Client: The target is GspL cytoplasmic actin-ATPase-like domain-containing protein, from Roseateles.

Target sequence: MWWAGKRAAARTAAIAYVGEGTVRLALGGTLLLAATVEGREAALAALSAAVRDLPRGTRLRVTVGGAICRPYLMPAVEGAVGDADWTAIAASLVEDATGLPADSRVWLDGGQASPRLAVAIDAAWLRGIEAIGGRMLESVRPWWALAIEAARTGADSSGDLAGVAVADSDSLVLLLAEGETYRVAQAYALEGEPVDSVLSRSLVTHDVDARAVALMRLDMGALPGQTVDERLPFRSGAPT

Starting minibinder: MRKKFAEALLAFMRANFGDVVEIERLDEDTTQYTYIDDDGLRWILRVSNDGFVEVSVRWNGDDLN

This is the structural model for those sequences.
Amino acid sequence: MWWAGKRAAARTAAIAYVGEGTVRLALGGTLLLAATVEGREAALAALSAAVRDLPRGTRLRVTVGGAICRPYLMPAVEGAVGDADWTAIAASLVEDATGLPADSRVWLDGGQASPRLAVAIDAAWLRGIEAIGGRMLESVRPWWALAIEAARTGADSSGDLAGVAVADSDSLVLLLAEGETYRVAQAYALEGEPVDSVLSRSLVTHDVDARAVALMRLDMGALPGQTVDERLPFRSGAPT
Amino acid sequence: MRKKFAEALLAFMRANFGDVVEIERLDEDTTQYTYIDDDGLRWILRVSNDGFVEVSVRWNGDDLN
């Protein structure tokens, strides 16, 4: 259940965003839920209530924030035989690599590259989403998955280290590559800190020029009755 | 390089979302691209001349009112 390059063109699909502090649900471009929540239990309760009211035959696609579903790099593993061995080793790395609980669900990119991209999702969040969606649930994928294809395409046109920072309501995900090789895949929980502060610190940590990194930020839009001034901020390209 | 990434992201949007709905020059430095995906979500890309890209995914705000 990871990023797919193309979504099915179903007219009856409901699209959800689930983060640690916000939940959105839309059907056919109509916003059915926009909630500020505190924690997993409240987020899942809000989503459950809204999903219960969906028309019969509706399919549900869920996008989760980068604090819930995190990327990391897995080194080449000698002697591993089959997907079960690789998955078990990737699972053993989750806590140290991502900070997610050790029982997180993990997937590996199918490529032969080393390092391989791995993805982990908090198991309690995933179980809750699966229980809510039931037979309606088509997919659970991270918001930052959109950036993977763009990052690989941009890296192919240059040999220099470059990439993308992907921010959502709860996280900053940094994806850096040289050519077709991932060099950094890491998620940072924001925890109330401004995105710019987290980004600046992460770029220093990896010794990366800010000019080599594009910022991709999820803007959830205005809630009913709010001004549009809370939309995605624009920044001119001064380095930090 | 940011410009190469911005070009790649615009190409990715075109390949996967199809229709650019609107292109608007916001100021001397910034161009805004709007896409609507198959699910009706609005994707707004603001691209600066130096290649900064900011992406907004909005549910249509008018649908709640």

Consultant: All structures and binding effects here are computed predictions, not measurements.

Client: What does D39I+V55E do?

Consultant: The modelled interface deteriorates, so the starting sequence remains the working design. Binder D39 had salt bridges to target R7 and R61, while V55 rested against target M216. No reliable pose emerges; losing charge pairs and putting a charge beside methionine could both contribute.

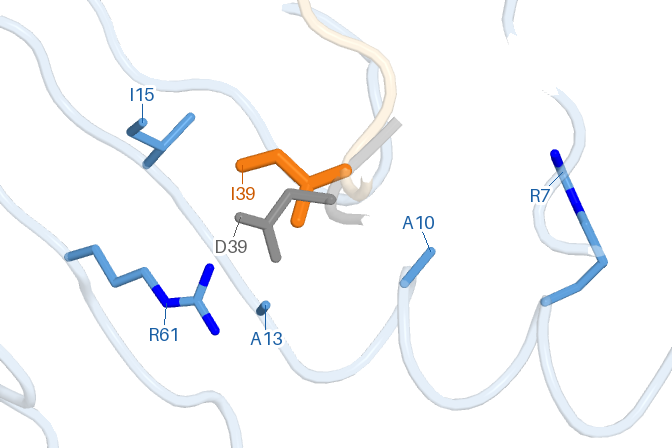
D39I, with the old side chain gray, the new orange, and target residues including R7 and R61 blue. Here and below, any dashes link polar atoms that lie close in one sampled model; the text goes by what most predictions agree on, which may be fewer bonds.

Client: And F52Q+W59D?

Consultant: This is expected to be a weaker binder and is dropped. Binder F52 touched target S236, and the loop residue W59 lay against target I15, Y17, A26, L31 and M220. The new placement is uncertain, but aspartate probably suits that greasy patch poorly.

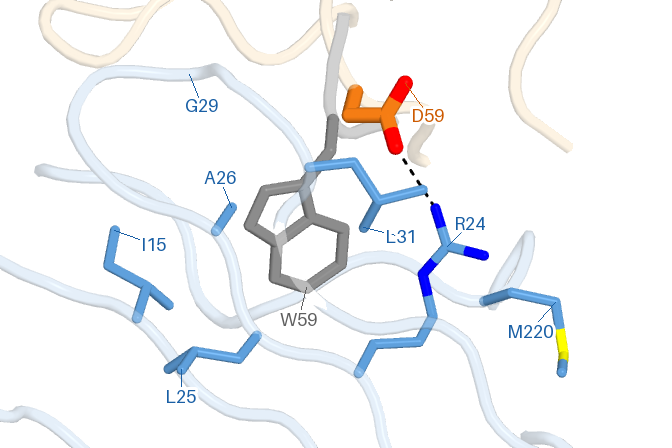
W59D beside target I15, A26, L31 and M220.

Client: What about E54Y+N60P?

Consultant: The modelled interface improves, making this the working design. On the binder's fourth strand, position 54 trades a salt bridge with target R235 for packing against R217 and L232 and hydrogen bonds to D219 and the D229 backbone. Binder N60 only grazed target G29, whereas proline meets A26, G29, T30 and L31. The pose shifts, and either substitution could be responsible.

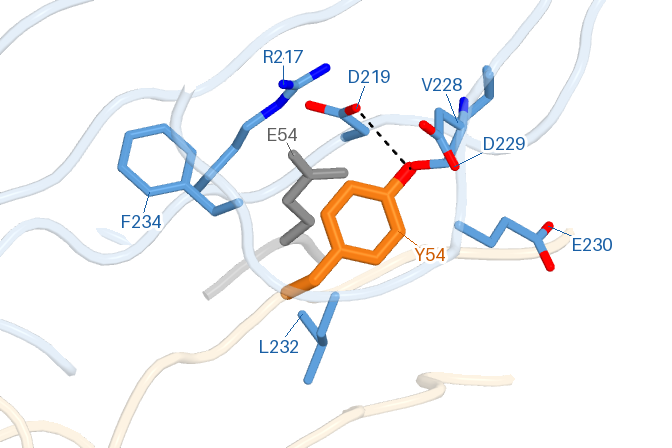
E54Y among target R217, D219, D229 and L232.

Client: How does L9I+L41V fare?

Consultant: The modelled interaction gets much weaker, and both leucines stay. Binder L9, in the helix, touched target M216, and L41, in the third strand, touched target W143. Without a dependable new pose, the contacts cannot explain why such conservative substitutions cost so much.

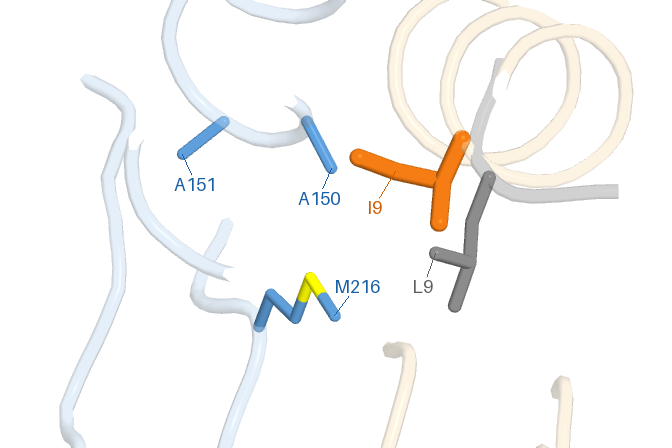
L9I near target A150, A151 and M216.

Client: And F52E+W59F?

Consultant: This is expected to be a much stronger binder and becomes the working design. Binder position 52 exchanges packing against target F234 for a salt bridge with R217. Binder F59 keeps most of tryptophan's partners, including target I15, Y17 and W143, and adds L31. As the pose shifts, binder S56 gains a hydrogen bond to target D219. Charge pairing and ring fit may both help.

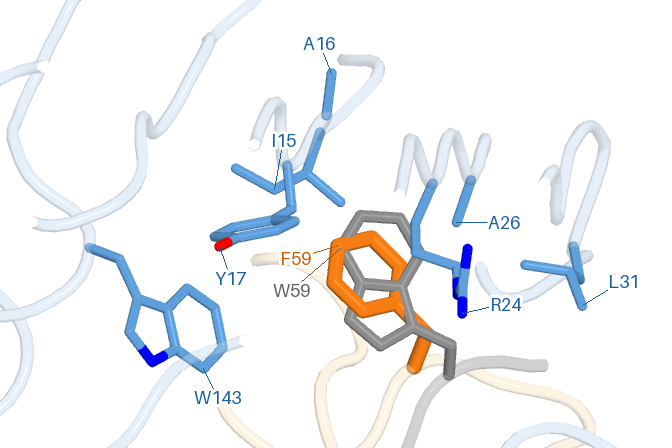
W59F against target I15, Y17, L31 and W143.

Client: What happens with M1S+L9V?

Consultant: The modelled interaction gets stronger, and both substitutions carry forward. Binder M1 lay against target D160, A212 and V213; S1 instead makes backbone hydrogen bonds with target S158 and D160. Binder V9 retains leucine's contacts with target A150 and M216. The terminus changes more visibly, though its effect is not isolated.

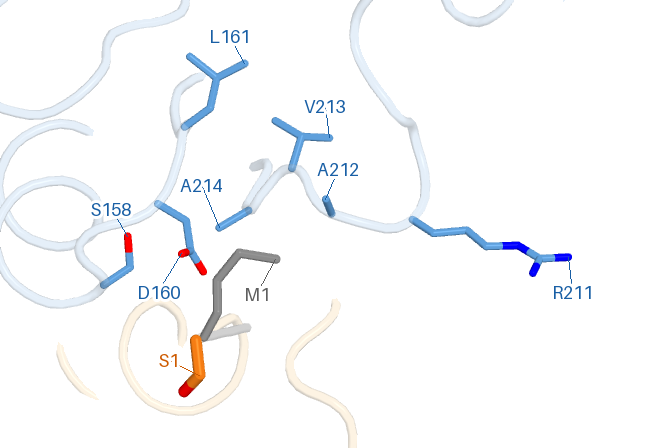
M1S near target S158, D160, A212 and V213.

Client: What of M13F+D39F?

Consultant: The modelled interface deteriorates, so neither is kept. Binder F13 newly reaches target A150, and F39 spreads over target W3, A13, A14 and I15. However, the salt bridge to target R61 disappears, and binder R2 loses hydrogen bonds to the target backbone, perhaps outweighing the added packing.

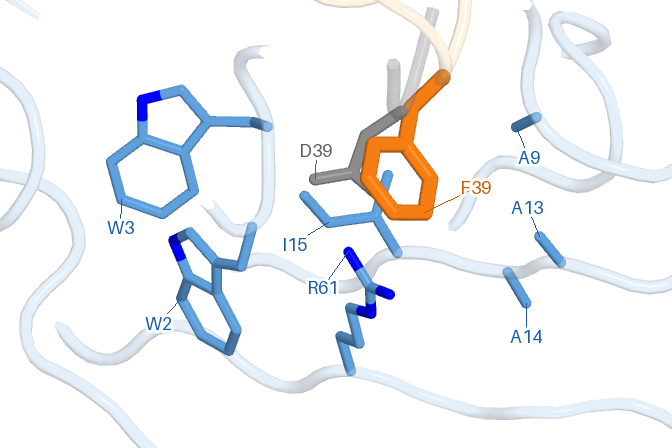
D39F beside target W3, A13, I15 and R61.

Client: And D39F+D62E?

Consultant: A weaker binder is expected, and the working design stands. Binder E62 preserves aspartate's salt bridge to target R24 and adds contact with L31. Binder F39 again touches target R61 without pairing with its charge, which seems the likelier cost.

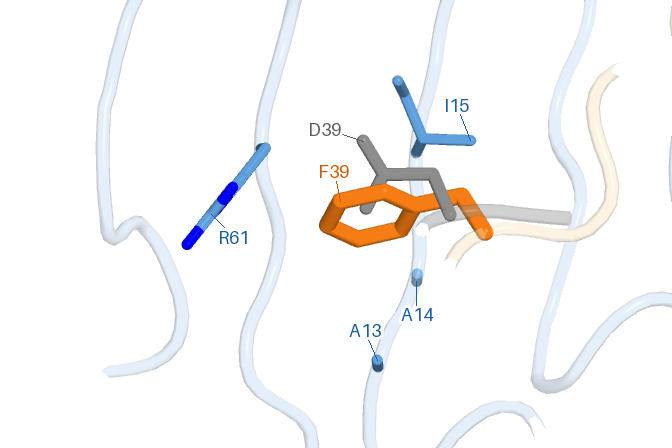
D39F with target A13, A14, I15 and R61.

Client: How about D39F+L64D?

Consultant: Again the modelled interaction gets weaker, and the pair is dropped. Binder position 64 has no stable target partner either way, while F39 forfeits the bridge to target R61 and the pose moves. These D39F designs together suggest that the charge matters more than extra hydrophobic surface.

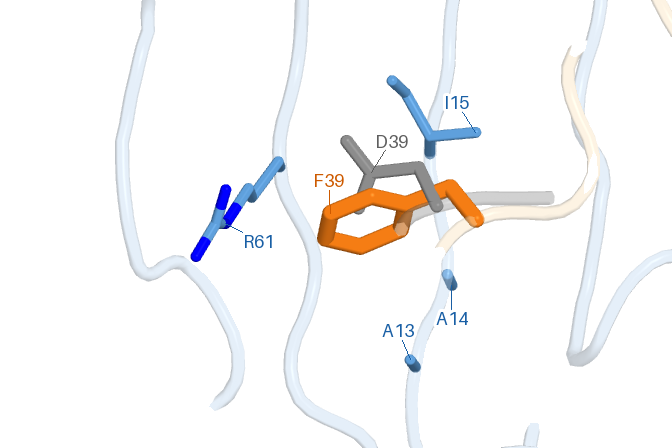
D39F alongside target A13, A14, I15 and R61.

Client: What does A8E+P60T give?

Consultant: The modelled interface deteriorates sharply, so neither carries forward. Binder position 8 moves from target T153 to A151 and G154. Binder T60 replaces proline's packing with a backbone hydrogen bond to target G29. The binder shifts and loses S1 and R2 contacts; a bulkier helix residue or a looser loop might be responsible.

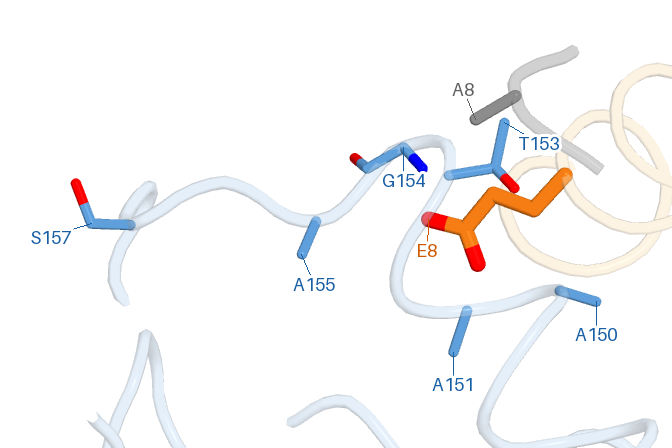
A8E near target A151, T153 and G154.

Client: And L26F+D38H?

Consultant: Predicted binding is essentially unchanged, and the working design stays. Binder D38 only brushed target A10, and neither H38 nor either residue at binder position 26 holds a steady contact, which probably explains the indifference.

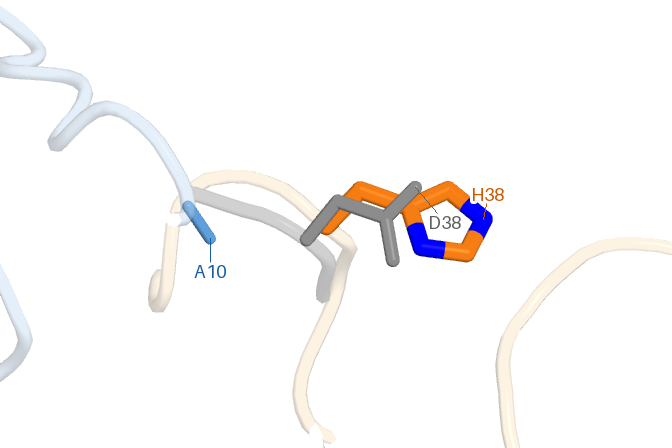
D38H near target A10.

Client: What about S1L+T30I?

Consultant: This is expected to be a weaker binder and is set aside. Binder L1 loses serine's hydrogen bonds to target S158 and D160, while I30, at a previously unengaged position, scarcely reaches target L232. Those bonds used the backbone, so serine may help by letting the terminus settle close.

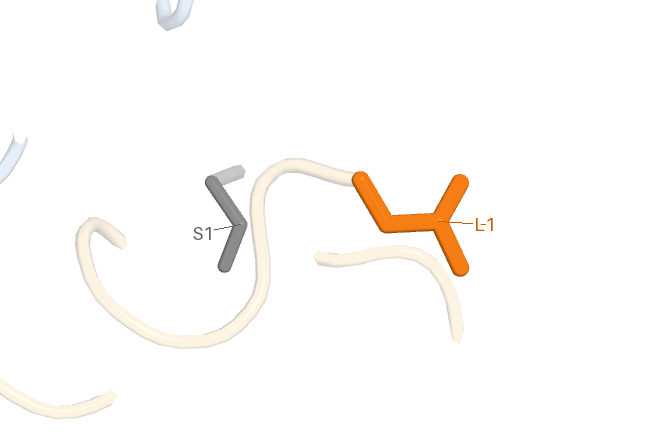
S1L, with the old binder laid onto the new pose and no target residue near enough to draw.

Client: How does E52F+Y54E do?

Consultant: The modelled interaction gets far weaker, and both reversions are discarded. Binder F52 loses the salt bridge to target R217, and E54 leaves target R217 and F234 for R235. Binder R2 also loses contacts. Engaging target R217 looks important, though the two substitutions cannot be separated here.

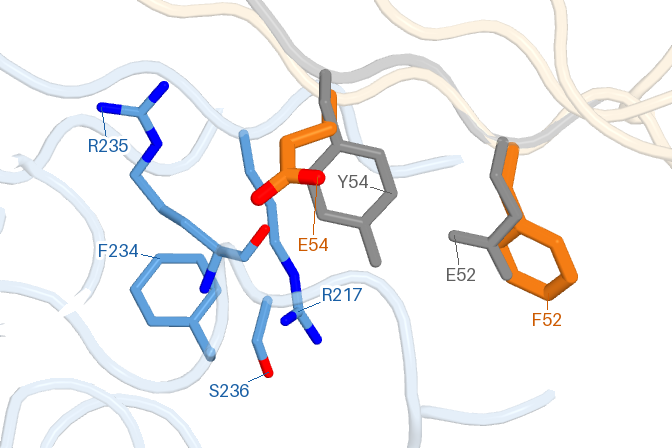
E52F+Y54E with target R217, F234, R235 and S236.

Client: And Y54E+F59W?

Consultant: The modelled interface deteriorates, so neither is adopted. Binder E54 merely skims target R217 and F234, where tyrosine packed, and W59 gains target L25 but loses L31 and W143. The previous design shares Y54E and suffers more, hinting that binder E52 matters more than the choice of ring at 59.

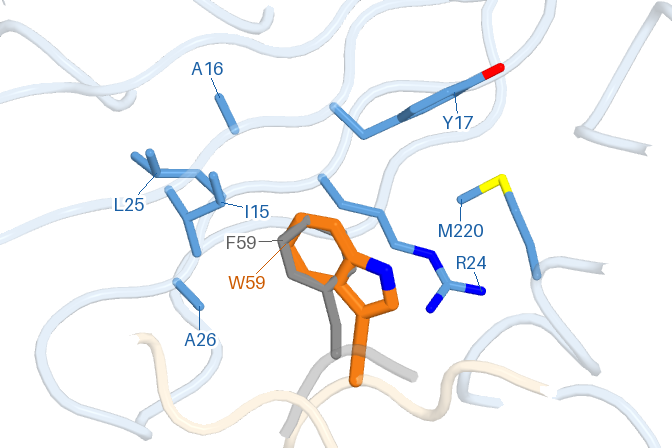
F59W beside target I15, Y17, R24 and L25.

Client: What happens with D39Y+P60N?

Consultant: A much weaker binder is expected, and the working design holds. Binder Y39 touches target R61 but cannot form the salt bridge, and N60 swaps proline's packing for a backbone hydrogen bond to target G29. As with P60T, the pose shifts and binder S1 and R2 lose contacts, suggesting that proline helps position the whole binder.

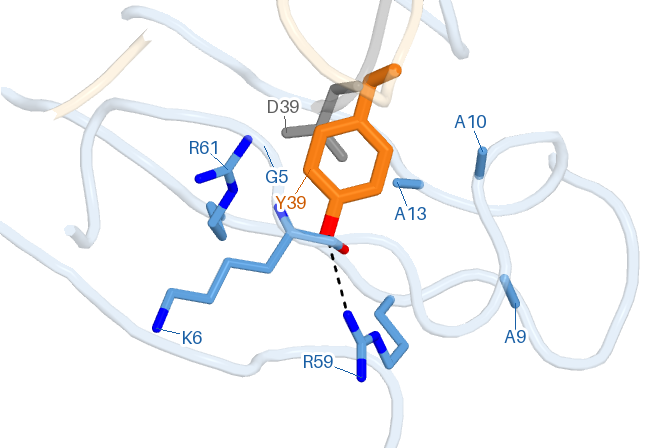
D39Y near target G5, A13 and R61, with the old binder laid onto the new pose.

Client: And F5H+V9S?

Consultant: The modelled interface deteriorates greatly, so both are rejected. Binder F5 nestled among target A151, G154, A155, A162, A214, L215 and M216; histidine keeps only A214. Binder S9 loses target A150 and hardly reaches M216. The pose moves, probably because polar side chains suit this nonpolar surface poorly.

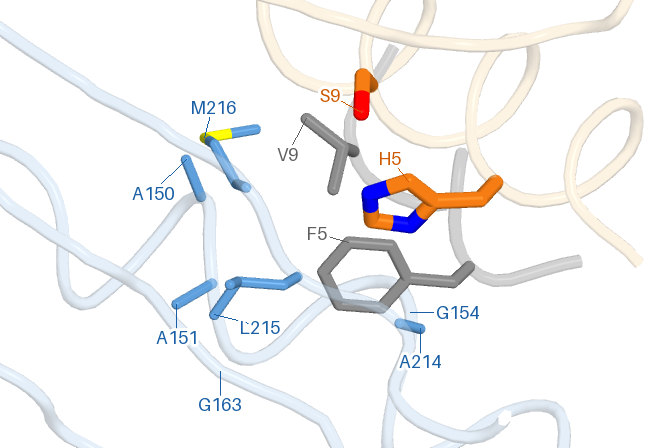
F5H+V9S facing target A150, A151, A214 and M216.

Client: What does I36F+R58K do?

Consultant: The modelled interaction stays about level, and neither is retained. Binder position 36 has no lasting target contact before or after. Lysine at 58 keeps the charge and loosens a contact with target G221 that appears to matter little.

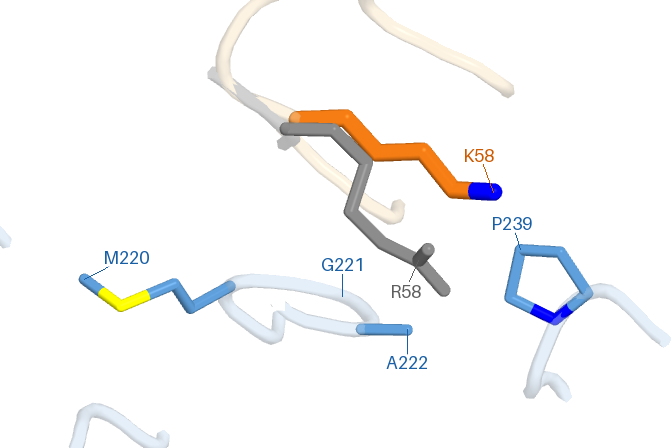
R58K near target M220, G221 and A222.

Client: How about K4E+Y54F?

Consultant: Expected binding is about the same, leaving the working design in place. Binder position 4 only grazes target S157 and S158 with either charge. Binder F54 still lies against target R217 and F234 and adds S236, suggesting that tyrosine's hydroxyl is dispensable.

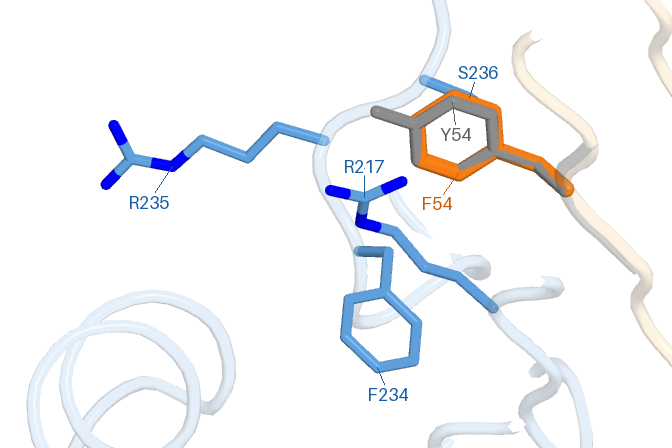
Y54F against target R217, F234 and S236.

Client: Which design is best overall?

Consultant: The one carrying M1S+L9V+F52E+E54Y+W59F+N60P. It is expected to be a much stronger binder than the start, and its interface is confidently modelled.

Final sequence: SRKKFAEAVLAFMRANFGDVVEIERLDEDTTQYTYIDDDGLRWILRVSNDGEVYVSVRFPGDDLN

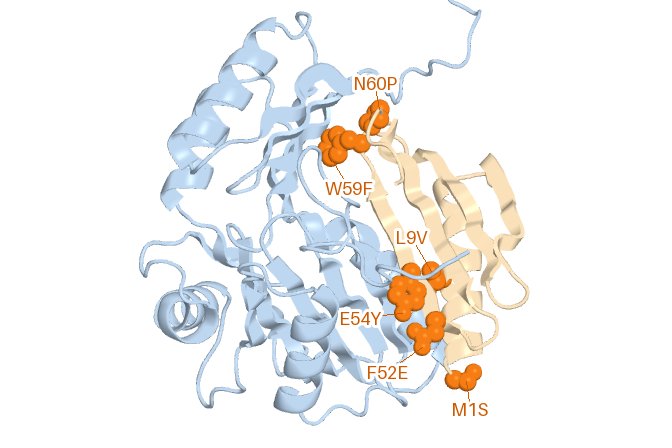
The final complex, with the target pale blue, the binder pale orange and substituted side chains as orange spheres.

Client: What does this target want from a binder?

Consultant: The predictions favor a paired strand with hydrophobic anchors nearby. Binder V53, V55 and V57 make backbone hydrogen bonds along target R217 to D219. Beside them, an acidic residue at binder 52 pairs with target R217, and an aromatic ring at 54 covers target R217 and F234.

On the binder's helix, they favor F5 and nonpolar V9 against target M216 and nearby alanines, with S1 and R2 hydrogen-bonding at the terminus. In its loops, they favor F59 on the target's I15, Y17 and W143 patch, proline at 60, and acidic residues at 39 and 62 facing target R61 and R24.

They disfavor polar replacements for the hydrophobic anchors, exchanging D39's charge for bulk, and losing P60. Even conservative L9I+L41V fares badly. Because substitutions come in pairs, each single-position preference remains an inference.